Mutating a minibinder against a bacterial Aha1-like domain

The target was a bacterial Activator of Hsp90 ATPase homologue 1/2-like C-terminal domain-containing protein: MNGIYHKIGIRAGAADVIKALTTKTGLSGWWTRQVDGLFSGGASAVGESIRFDFGHKANMEMKVQELAPQRVLWECTSGPEDWIGSHIDFKLIAGNAPDGAAMTLVHFRHQDWKNESDFTAHCSMKWATFLLSLKSLVEVGSGRPAPDDIKIDDWN

The starting design was a 65-residue minibinder: DLYDELSEMSREVEEAFEEVEENPDRFDPEDVEALKSVLKELYSALSELLRIVDANDPDYQKGDF

The predicted pose of the binder on its target:
Amino acid sequence: MNGIYHKIGIRAGAADVIKALTTKTGLSGWWTRQVDGLFSGGASAVGESIRFDFGHKANMEMKVQELAPQRVLWECTSGPEDWIGSHIDFKLIAGNAPDGAAMTLVHFRHQDWKNESDFTAHCSMKWATFLLSLKSLVEVGSGRPAPDDIKIDDWN
Amino acid sequence: DLYDELSEMSREVEEAFEEVEENPDRFDPEDVEALKSVLKELYSALSELLRIVDANDPDYQKGDF
């Protein structure tokens, strides 16, 4: 029940969006520059963990639970207390922009939070800024991963 | 500090794993699979240690995400 929901459109095919969500180069291009993991075979693999380092005292770990041409699903296994056991879900739907160009719609959910709080409100805005970073990375080749991300409030 | 040391070890295992994947002809095929399997186990153990260190860090600052 507790969760964050966003929708964005990316003017690119689903495969390019999946690549940005599943490779070390992709993830480090939109979320945080410091991404660690095995990336067996050059990309994410189900059951493997990815660590994201946002600087001093701000680390998290995601376990890859599902990979498909239209979906990436993570479970948070280390990070903020409210995040542990939560799920981050990217569902992709093919579509077209108003001008007819190919577009991928990303239905983003960060769900199964332990508690809903001021921190959840903060994270809702941070996820929105990082999803715009993802959009920019895929569309024009440049995102704004931490530490160059937009800082938004008294949390950051 | 302990997080930094374990994180550095984890990155070294990552690099070793990548080296094996990029240079499989240096080894017998059975040894390639054994190397990858053991390196995955080692990486998993280091990840567990990092989770424990994170869970016990009194200075954890969750707002940087």
């Amino acid at each position: 029940m507790n969760g964050i929901y966003h929708k964005i459109g990316i003017r690119a095919g689903a495969a390019d969006v999946i690549k940005a969500l599943t490779t070390k180069t992709g993830l480090s291009g939109w979320w945080t520059r410091q991404v660690d993991g095995l990336f067996s075979g050059g990309a994410s693999a189900v059951g493997e963990s990815i660590r994201f380092d946002f600087g001093h005292k701000a680390n998290m770990e995601m376990k890859v639970q599902e990979l498909a041409p239209q979906r990436v699903l993570w479970e948070c296994t280390s990070g903020p207390e409210d995040w542990i056991g939560s799920h981050i879900d990217f569902k992709l739907i093919a579509g077209n922009a108003p001008d007819g160009a190919a577009m991928t719609l990303v239905h983003f959910r960060h769900q199964d939070w332990k508690n809903e709080s001021d921190f959840t409100a903060h994270c809702s805005m941070k996820w929105a800024t990082f999803l715009l970073s993802l959009k920019s990375l895929v569309e024009v080749g440049s995102g704004r991963p931490a530490p160059d991300d937009i800082k938004i409030d008294d949390w950051n | 500090d302990l997080y930094d040391e374990l994180s550095e070890m984890s990155r070294e295992v990552e690099e070793a794993f990548e080296e094996v994947e990029e240079n499989p002809d240096r080894f017998d095929p059975e040894d390639v699979e054994a190397l990858k399997s053991v390196l995955k186990e080692l990486y998993s153990a280091l990840s567990e240690l990092l989770r424990i260190v994170d869970a016990n860090d009194p200075d954890y600052q969750k707002g940087d995400f």

The binder's two helices lay across the target's D36, the G37–G42 loop and a strand surface bearing R51, N59 and E61. Its C-terminal tail ran past target K57 toward a hydrophobic pocket lined by F54, M60 and W83. All structures and binding changes described here were computed, not measured. Each step was compared with the template, the best design up to that point, and all mutations were in the binder.

In step 1, K40→L gave a much poorer predicted binder. Both side chains lay against target L38 from the second helix, so the contacts did not explain the loss. Lysine's charge or flexibility may have mattered more than a hydrophobic match.

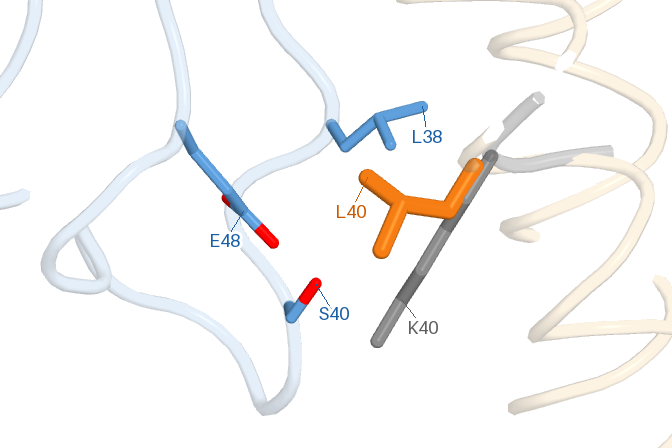
K40→L near target L38, S40 and E48, with the old side chain gray, the new one orange and target residues blue. These views use one predicted model apiece and draw its polar contacts as dashes; the description keeps to bonds found in a majority of the models.

Step 2, E14→F, was computed to be highly unfavorable. From the first helix, glutamate had formed a salt bridge with target K24 and a hydrogen bond to the G37 backbone, despite lying near the like-charged D36. With phenylalanine, the binder could not be placed reliably. The ring may have been too bulky here.

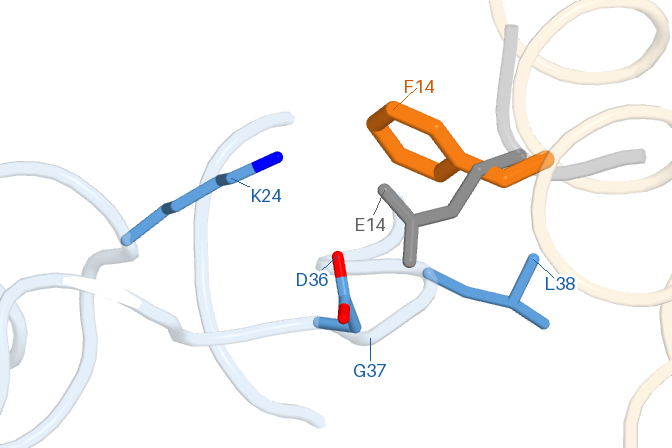
E14→F beside target K24, D36, G37 and L38.

Step 3 combined Y43→T, R51→Q and G63→N, and the modelled interface deteriorated sharply. In the second helix, threonine lost the tyrosine's hydrogen bond to the target G37 backbone, and glutamine reduced a salt bridge with target E61 to a hydrogen bond. In the tail, asparagine lost glycine's backbone bond to target N156. Any of these could have contributed.

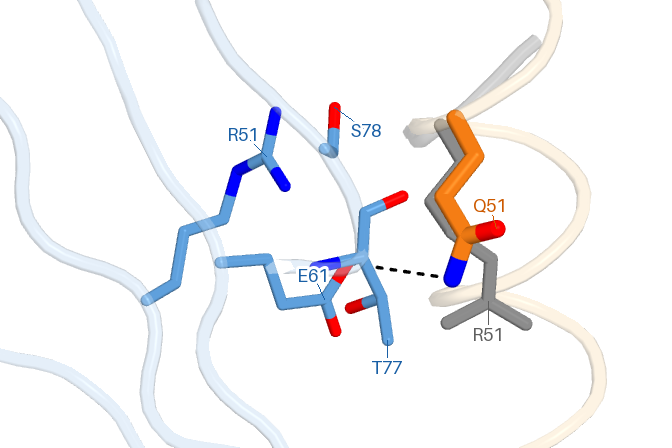
R51→Q among target R51, E61, T77 and S78.

With S47→N in step 4, predicted binding was essentially unchanged. Serine in the second helix only grazed target R51 and E61, and asparagine added no firm interaction. The template was retained.

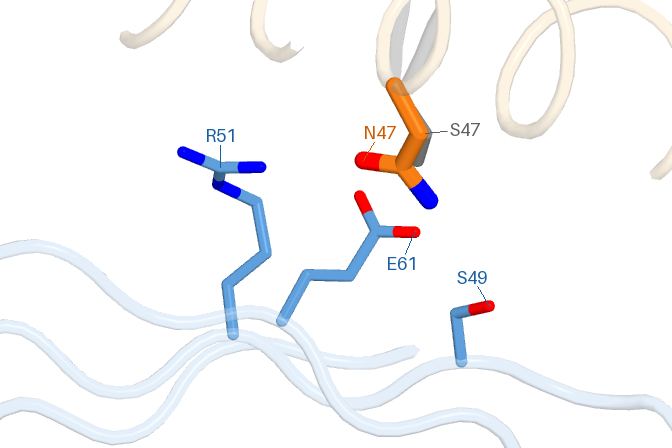
S47→N near target S49, R51 and E61.

Step 5 introduced F17→H, D57→A and F65→Y, yielding a poorer predicted binder. Histidine kept the first helix's contacts with target L38 and S40, while alanine gave up a faint one with target K57. The terminal tyrosine reached further residues, including target P80 and F119. More polar rings may have suited these largely nonpolar surfaces less well, but the effects could not be separated.

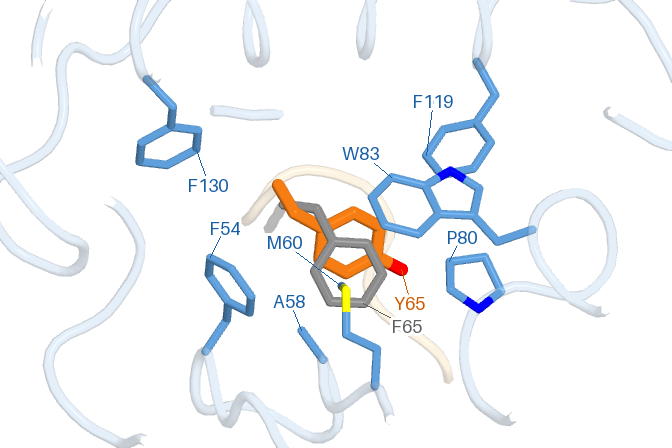
F65→Y among target F54, M60, P80, W83 and F119.

D54→E, in step 6, was computed to be neutral and was not kept. From the end of the second helix, either acid formed a salt bridge with target R51 and a hydrogen bond with S78, so the extra methylene seemed to matter little.

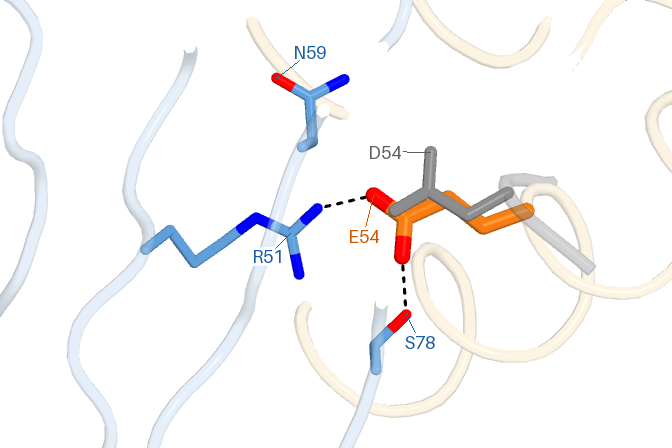
D54→E near target R51, N59 and S78.

After F17→A in step 7, the design was expected to be a weaker binder. The ring had covered target L38 and S40, whereas the methyl group scarcely reached L38. This single mutation suggested that a large side chain was useful for burying the loop's surface.

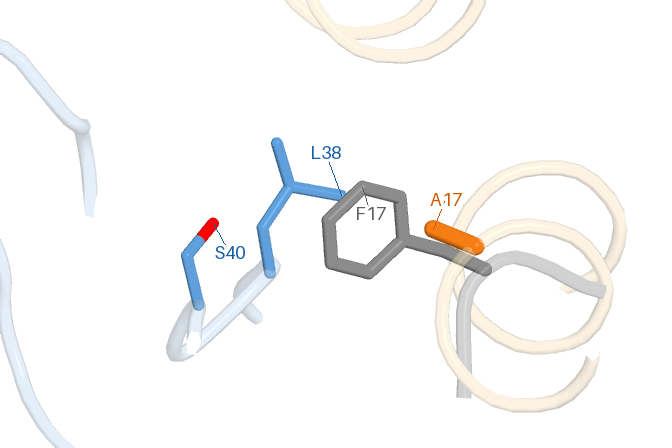
F17→A opposite target L38 and S40.

Step 8, D64→S, produced a better predicted binder, which became the template. Aspartate in the tail had rested against target A58 with no charged partner. Serine instead hydrogen-bonded to the target G55 backbone. A small neutral group was probably easier to accommodate beside the pocket than a carboxylate, which is costly to strip of water.

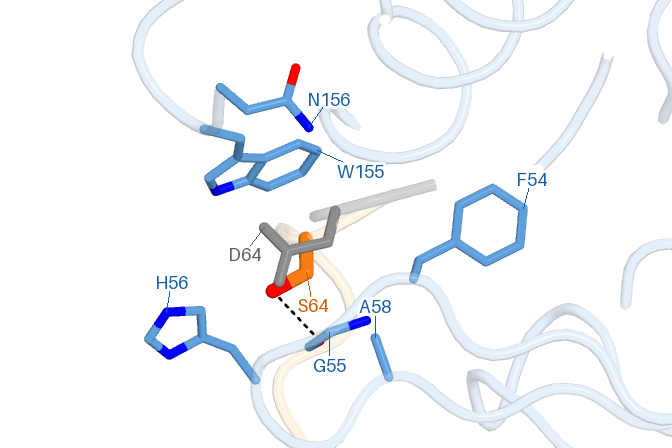
D64→S near target G55, H56, A58 and N156.

In step 9, E14→I, D54→E and Y60→F together improved the modelled interface, and all were carried forward. Isoleucine gave up the salt bridge to target K24 but stayed against D36 and G37 without charge repulsion. Glutamate preserved the aspartate's interactions. In the tail, phenylalanine kept contact with target K57 and N59 but lost the hydrogen bond to the N59 backbone. Elsewhere, binder Y43 moved its hydrogen bond to the target S49 backbone, and binder S64 bonded to target H122. No single mutation could be credited.

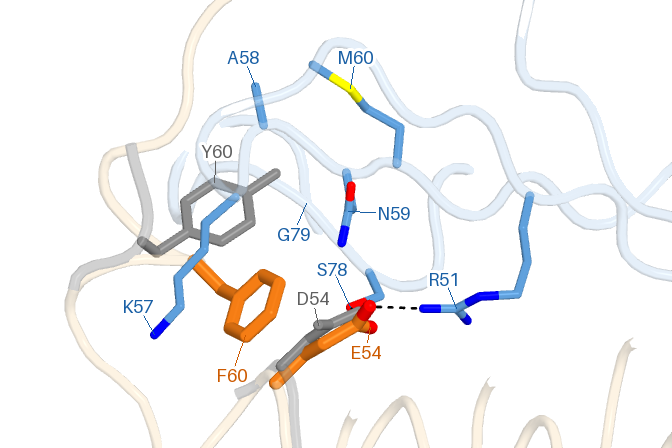
Y60→F and D54→E near target R51, K57, N59 and S78.

Step 10 paired I14→E with E54→V and left predicted binding about the same, so the template stood. Glutamate at position 14 regained its links to target K24 and G37, while valine lost those to target R51 and S78. Either the changes offset each other or neither mattered much.

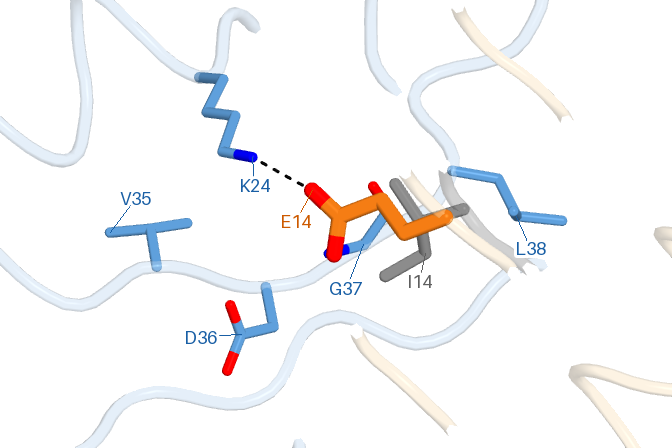
I14→E beside target K24, D36 and G37.

For E54→Y in step 11, the modelled interface neither improved nor deteriorated, and the mutation was set aside. Tyrosine exchanged the bonds to target R51 and S78 for contact with N59 and G79 and a hydrogen bond to the N59 backbone. Position 54 evidently tolerated very different chemistry.

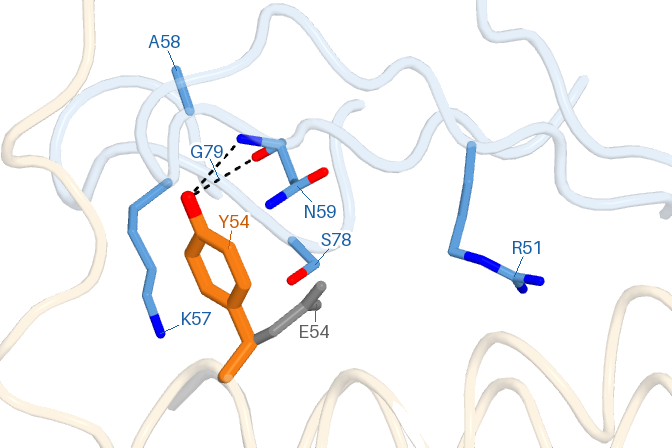
E54→Y near target R51, N59, S78 and G79.

Step 12, Y3→R with E54→D, was computed to be favorable and supplied the new template. Near the binder's N terminus, arginine only brushed target N59, to which tyrosine had hydrogen-bonded, and the restored aspartate made no lasting contact. These losses did not explain the gain. Binder Y43, however, acquired a hydrogen bond to the target D36 backbone and contact with G37, so a small shift in docking may have helped.

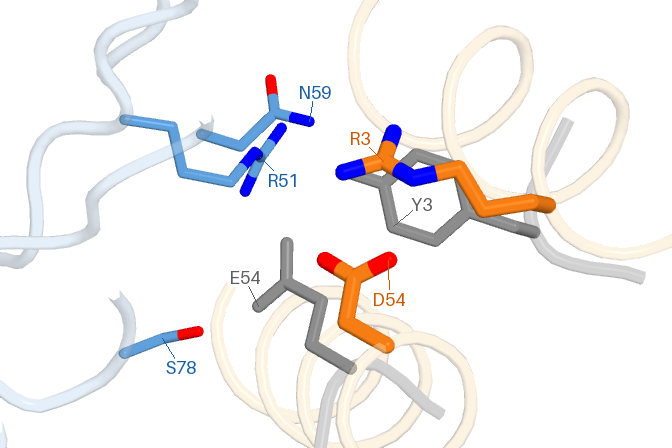
E54→D and Y3→R near target R51, N59 and S78.

K40→M, Y43→K and G63→L made up step 13, and the result was expected to be a far weaker binder. Methionine still met target L38, but lysine lost the tyrosine's hydrogen bonds to the target D36 and S49 backbones. Leucine lay against target H56, K57 and A58, without the backbone bond that glycine by then made to H56. Binder R11 also lost its salt bridge to target D36, so the damage could have had several sources.

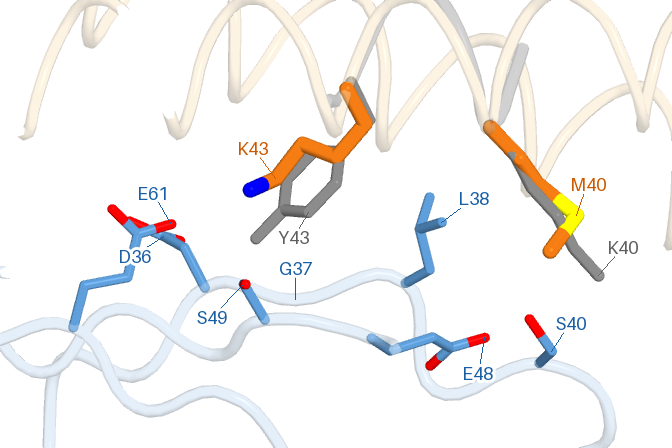
Y43→K and K40→M near target D36, G37, L38 and S49.

In step 14, S10→E gave a poorer predicted binder. Serine in the first helix had no persistent partner, and glutamate formed a salt bridge with target R51. Meanwhile, binder Y43 lost its bond to the target D36 backbone. An exposed ion pair often yields little net energy, and this one may have disturbed a better arrangement nearby.

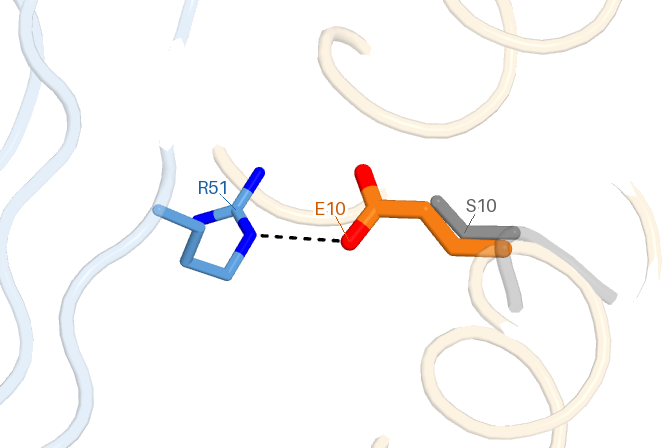
S10→E opposite target R51.

The modelled interface deteriorated greatly with I14→V and G63→A in step 15. Valine reached target G37 but no longer D36. Alanine lost the backbone bond to target H56, and binder Q61 lost its own to target K57. The salt bridge from binder R11 to target D36 also disappeared. The tail may have needed a conformation available only to glycine, although the accompanying valine left this uncertain.

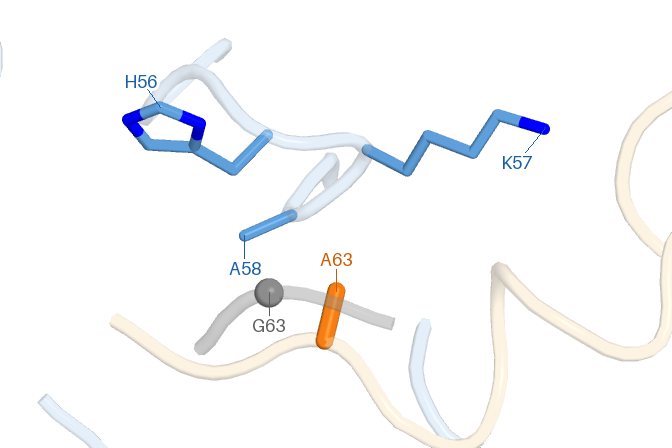
G63→A beside target H56, K57 and A58.

Step 16 brought together R3→K, S10→D and R51→Q, a set computed to be strongly unfavorable. Lysine made no stable contact, and aspartate paired with target R51. Glutamine replaced the salt bridge to target E61 with a hydrogen bond and no longer lay along T77 and S78. Binder R11 and Y43 both lost their bonds to target D36. The outcome agreed with steps 3 and 14 without isolating a cause.

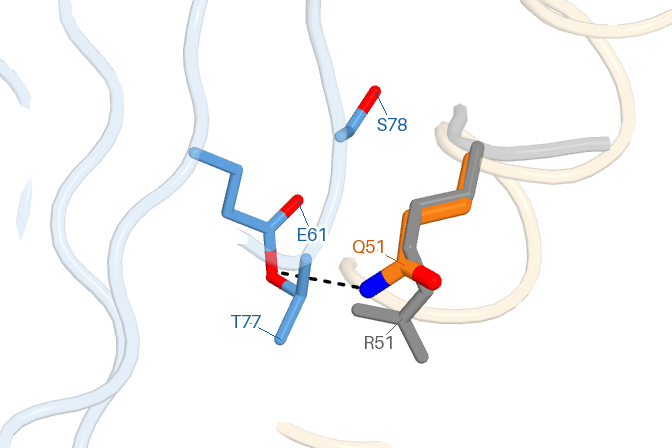
R51→Q near target E61, T77 and S78.

With Y43→W and F65→L in step 17, the design was a much poorer predicted binder. Tryptophan spread over target D36, G37, L38 and R51 but lacked the tyrosine's hydrogen bonds. In this template, binder F65 sat deep in the pocket, reaching target W31, W83, C123, K126, W127 and F130. Leucine lost those contacts while keeping F54, M60 and the backbone bonds to H122 and N156. An underfilled pocket and the missing hydroxyl were both plausible causes.

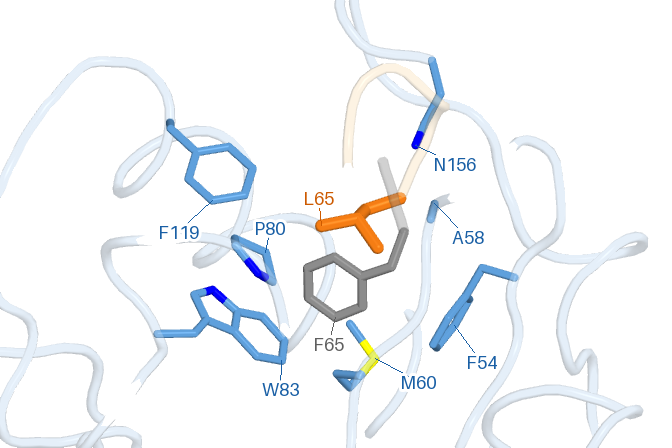
F65→L among target F54, M60, W83, F119 and N156.

Step 18, Y43→H with D59→A, was expected to give a weaker binder. Histidine still met target L38 but made neither backbone hydrogen bond, perhaps because it was too short. Alanine in the tail largely withdrew from target K57, and the salt bridge from binder D57 to that lysine was also lost.

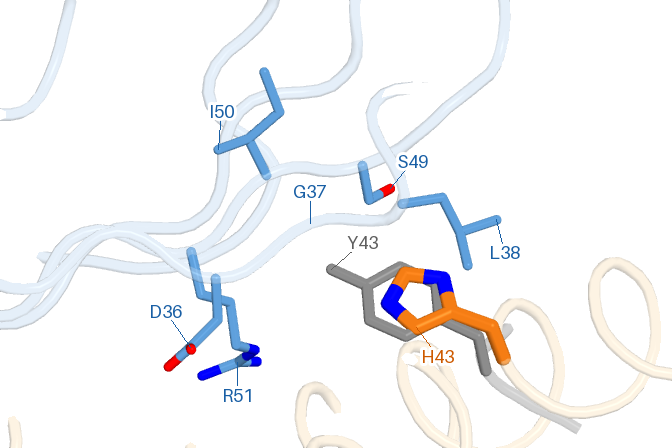
Y43→H near target D36, G37, L38 and S49.

In step 19, R11→Q, S47→A and D57→E caused a large deterioration in the modelled interface. Neutral glutamine could not maintain the salt bridge to target D36, and glutamate failed to reproduce the aspartate's pairing with target K57. Alanine, like serine, made only glancing contacts. The lost ion pairs were the likelier causes, though neither was tested alone.

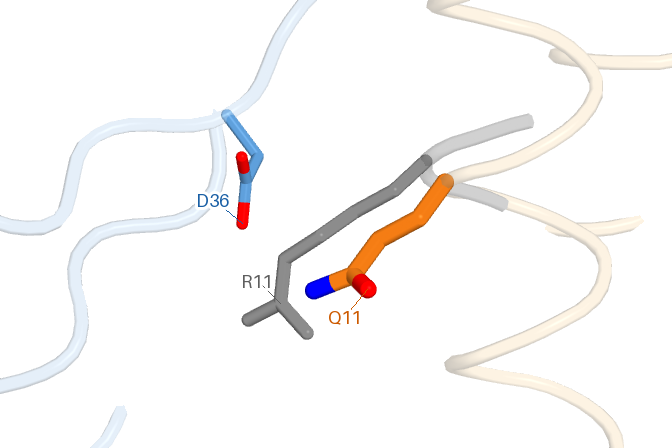
R11→Q opposite target D36.

The best design was therefore the template from step 12. It differed from the start by Y3→R, E14→I, Y60→F and D64→S, and was a far better predicted binder with a confidently modelled interface: DLRDELSEMSREVIEAFEEVEENPDRFDPEDVEALKSVLKELYSALSELLRIVDANDPDFQKGSF

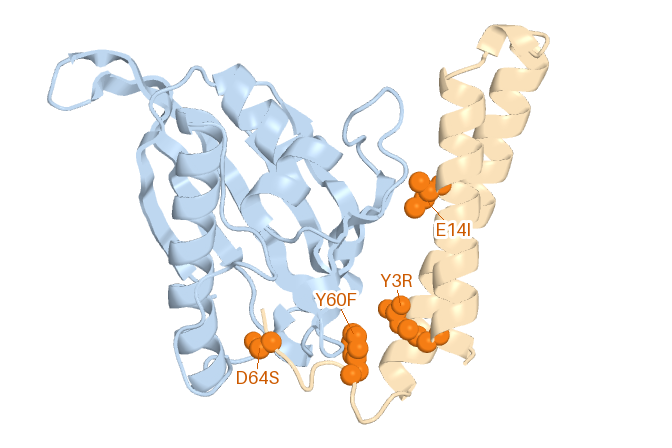
The final complex, with the target pale blue, the binder pale orange and side chains that differ from the start as orange spheres.

The predictions favored a binder that covered the target's D36–S40 stretch with its helices and filled the aromatic pocket with its tail. Single mutations gave the clearest guidance: a large ring at binder position 17 over target L38 and S40, lysine rather than leucine at 40, and serine rather than aspartate at 64. They argued against phenylalanine at 14, where isoleucine or glutamate served, and against glutamate at 10, even though it formed a salt bridge.

Combined mutations supported further preferences less directly. On the binder, these were phenylalanine at 65 for the pocket, glycine at 63 to bring the backbone against target H56, and tyrosine at 43 to hydrogen-bond to the target backbone. The predictions also favored keeping binder R11 opposite target D36, binder R51 opposite target E61, and binder D57 and D59 beside target K57. Binder R3 and F60 came with predicted gains but were never isolated, while positions 47 and 54 tolerated the substitutions tested there alone.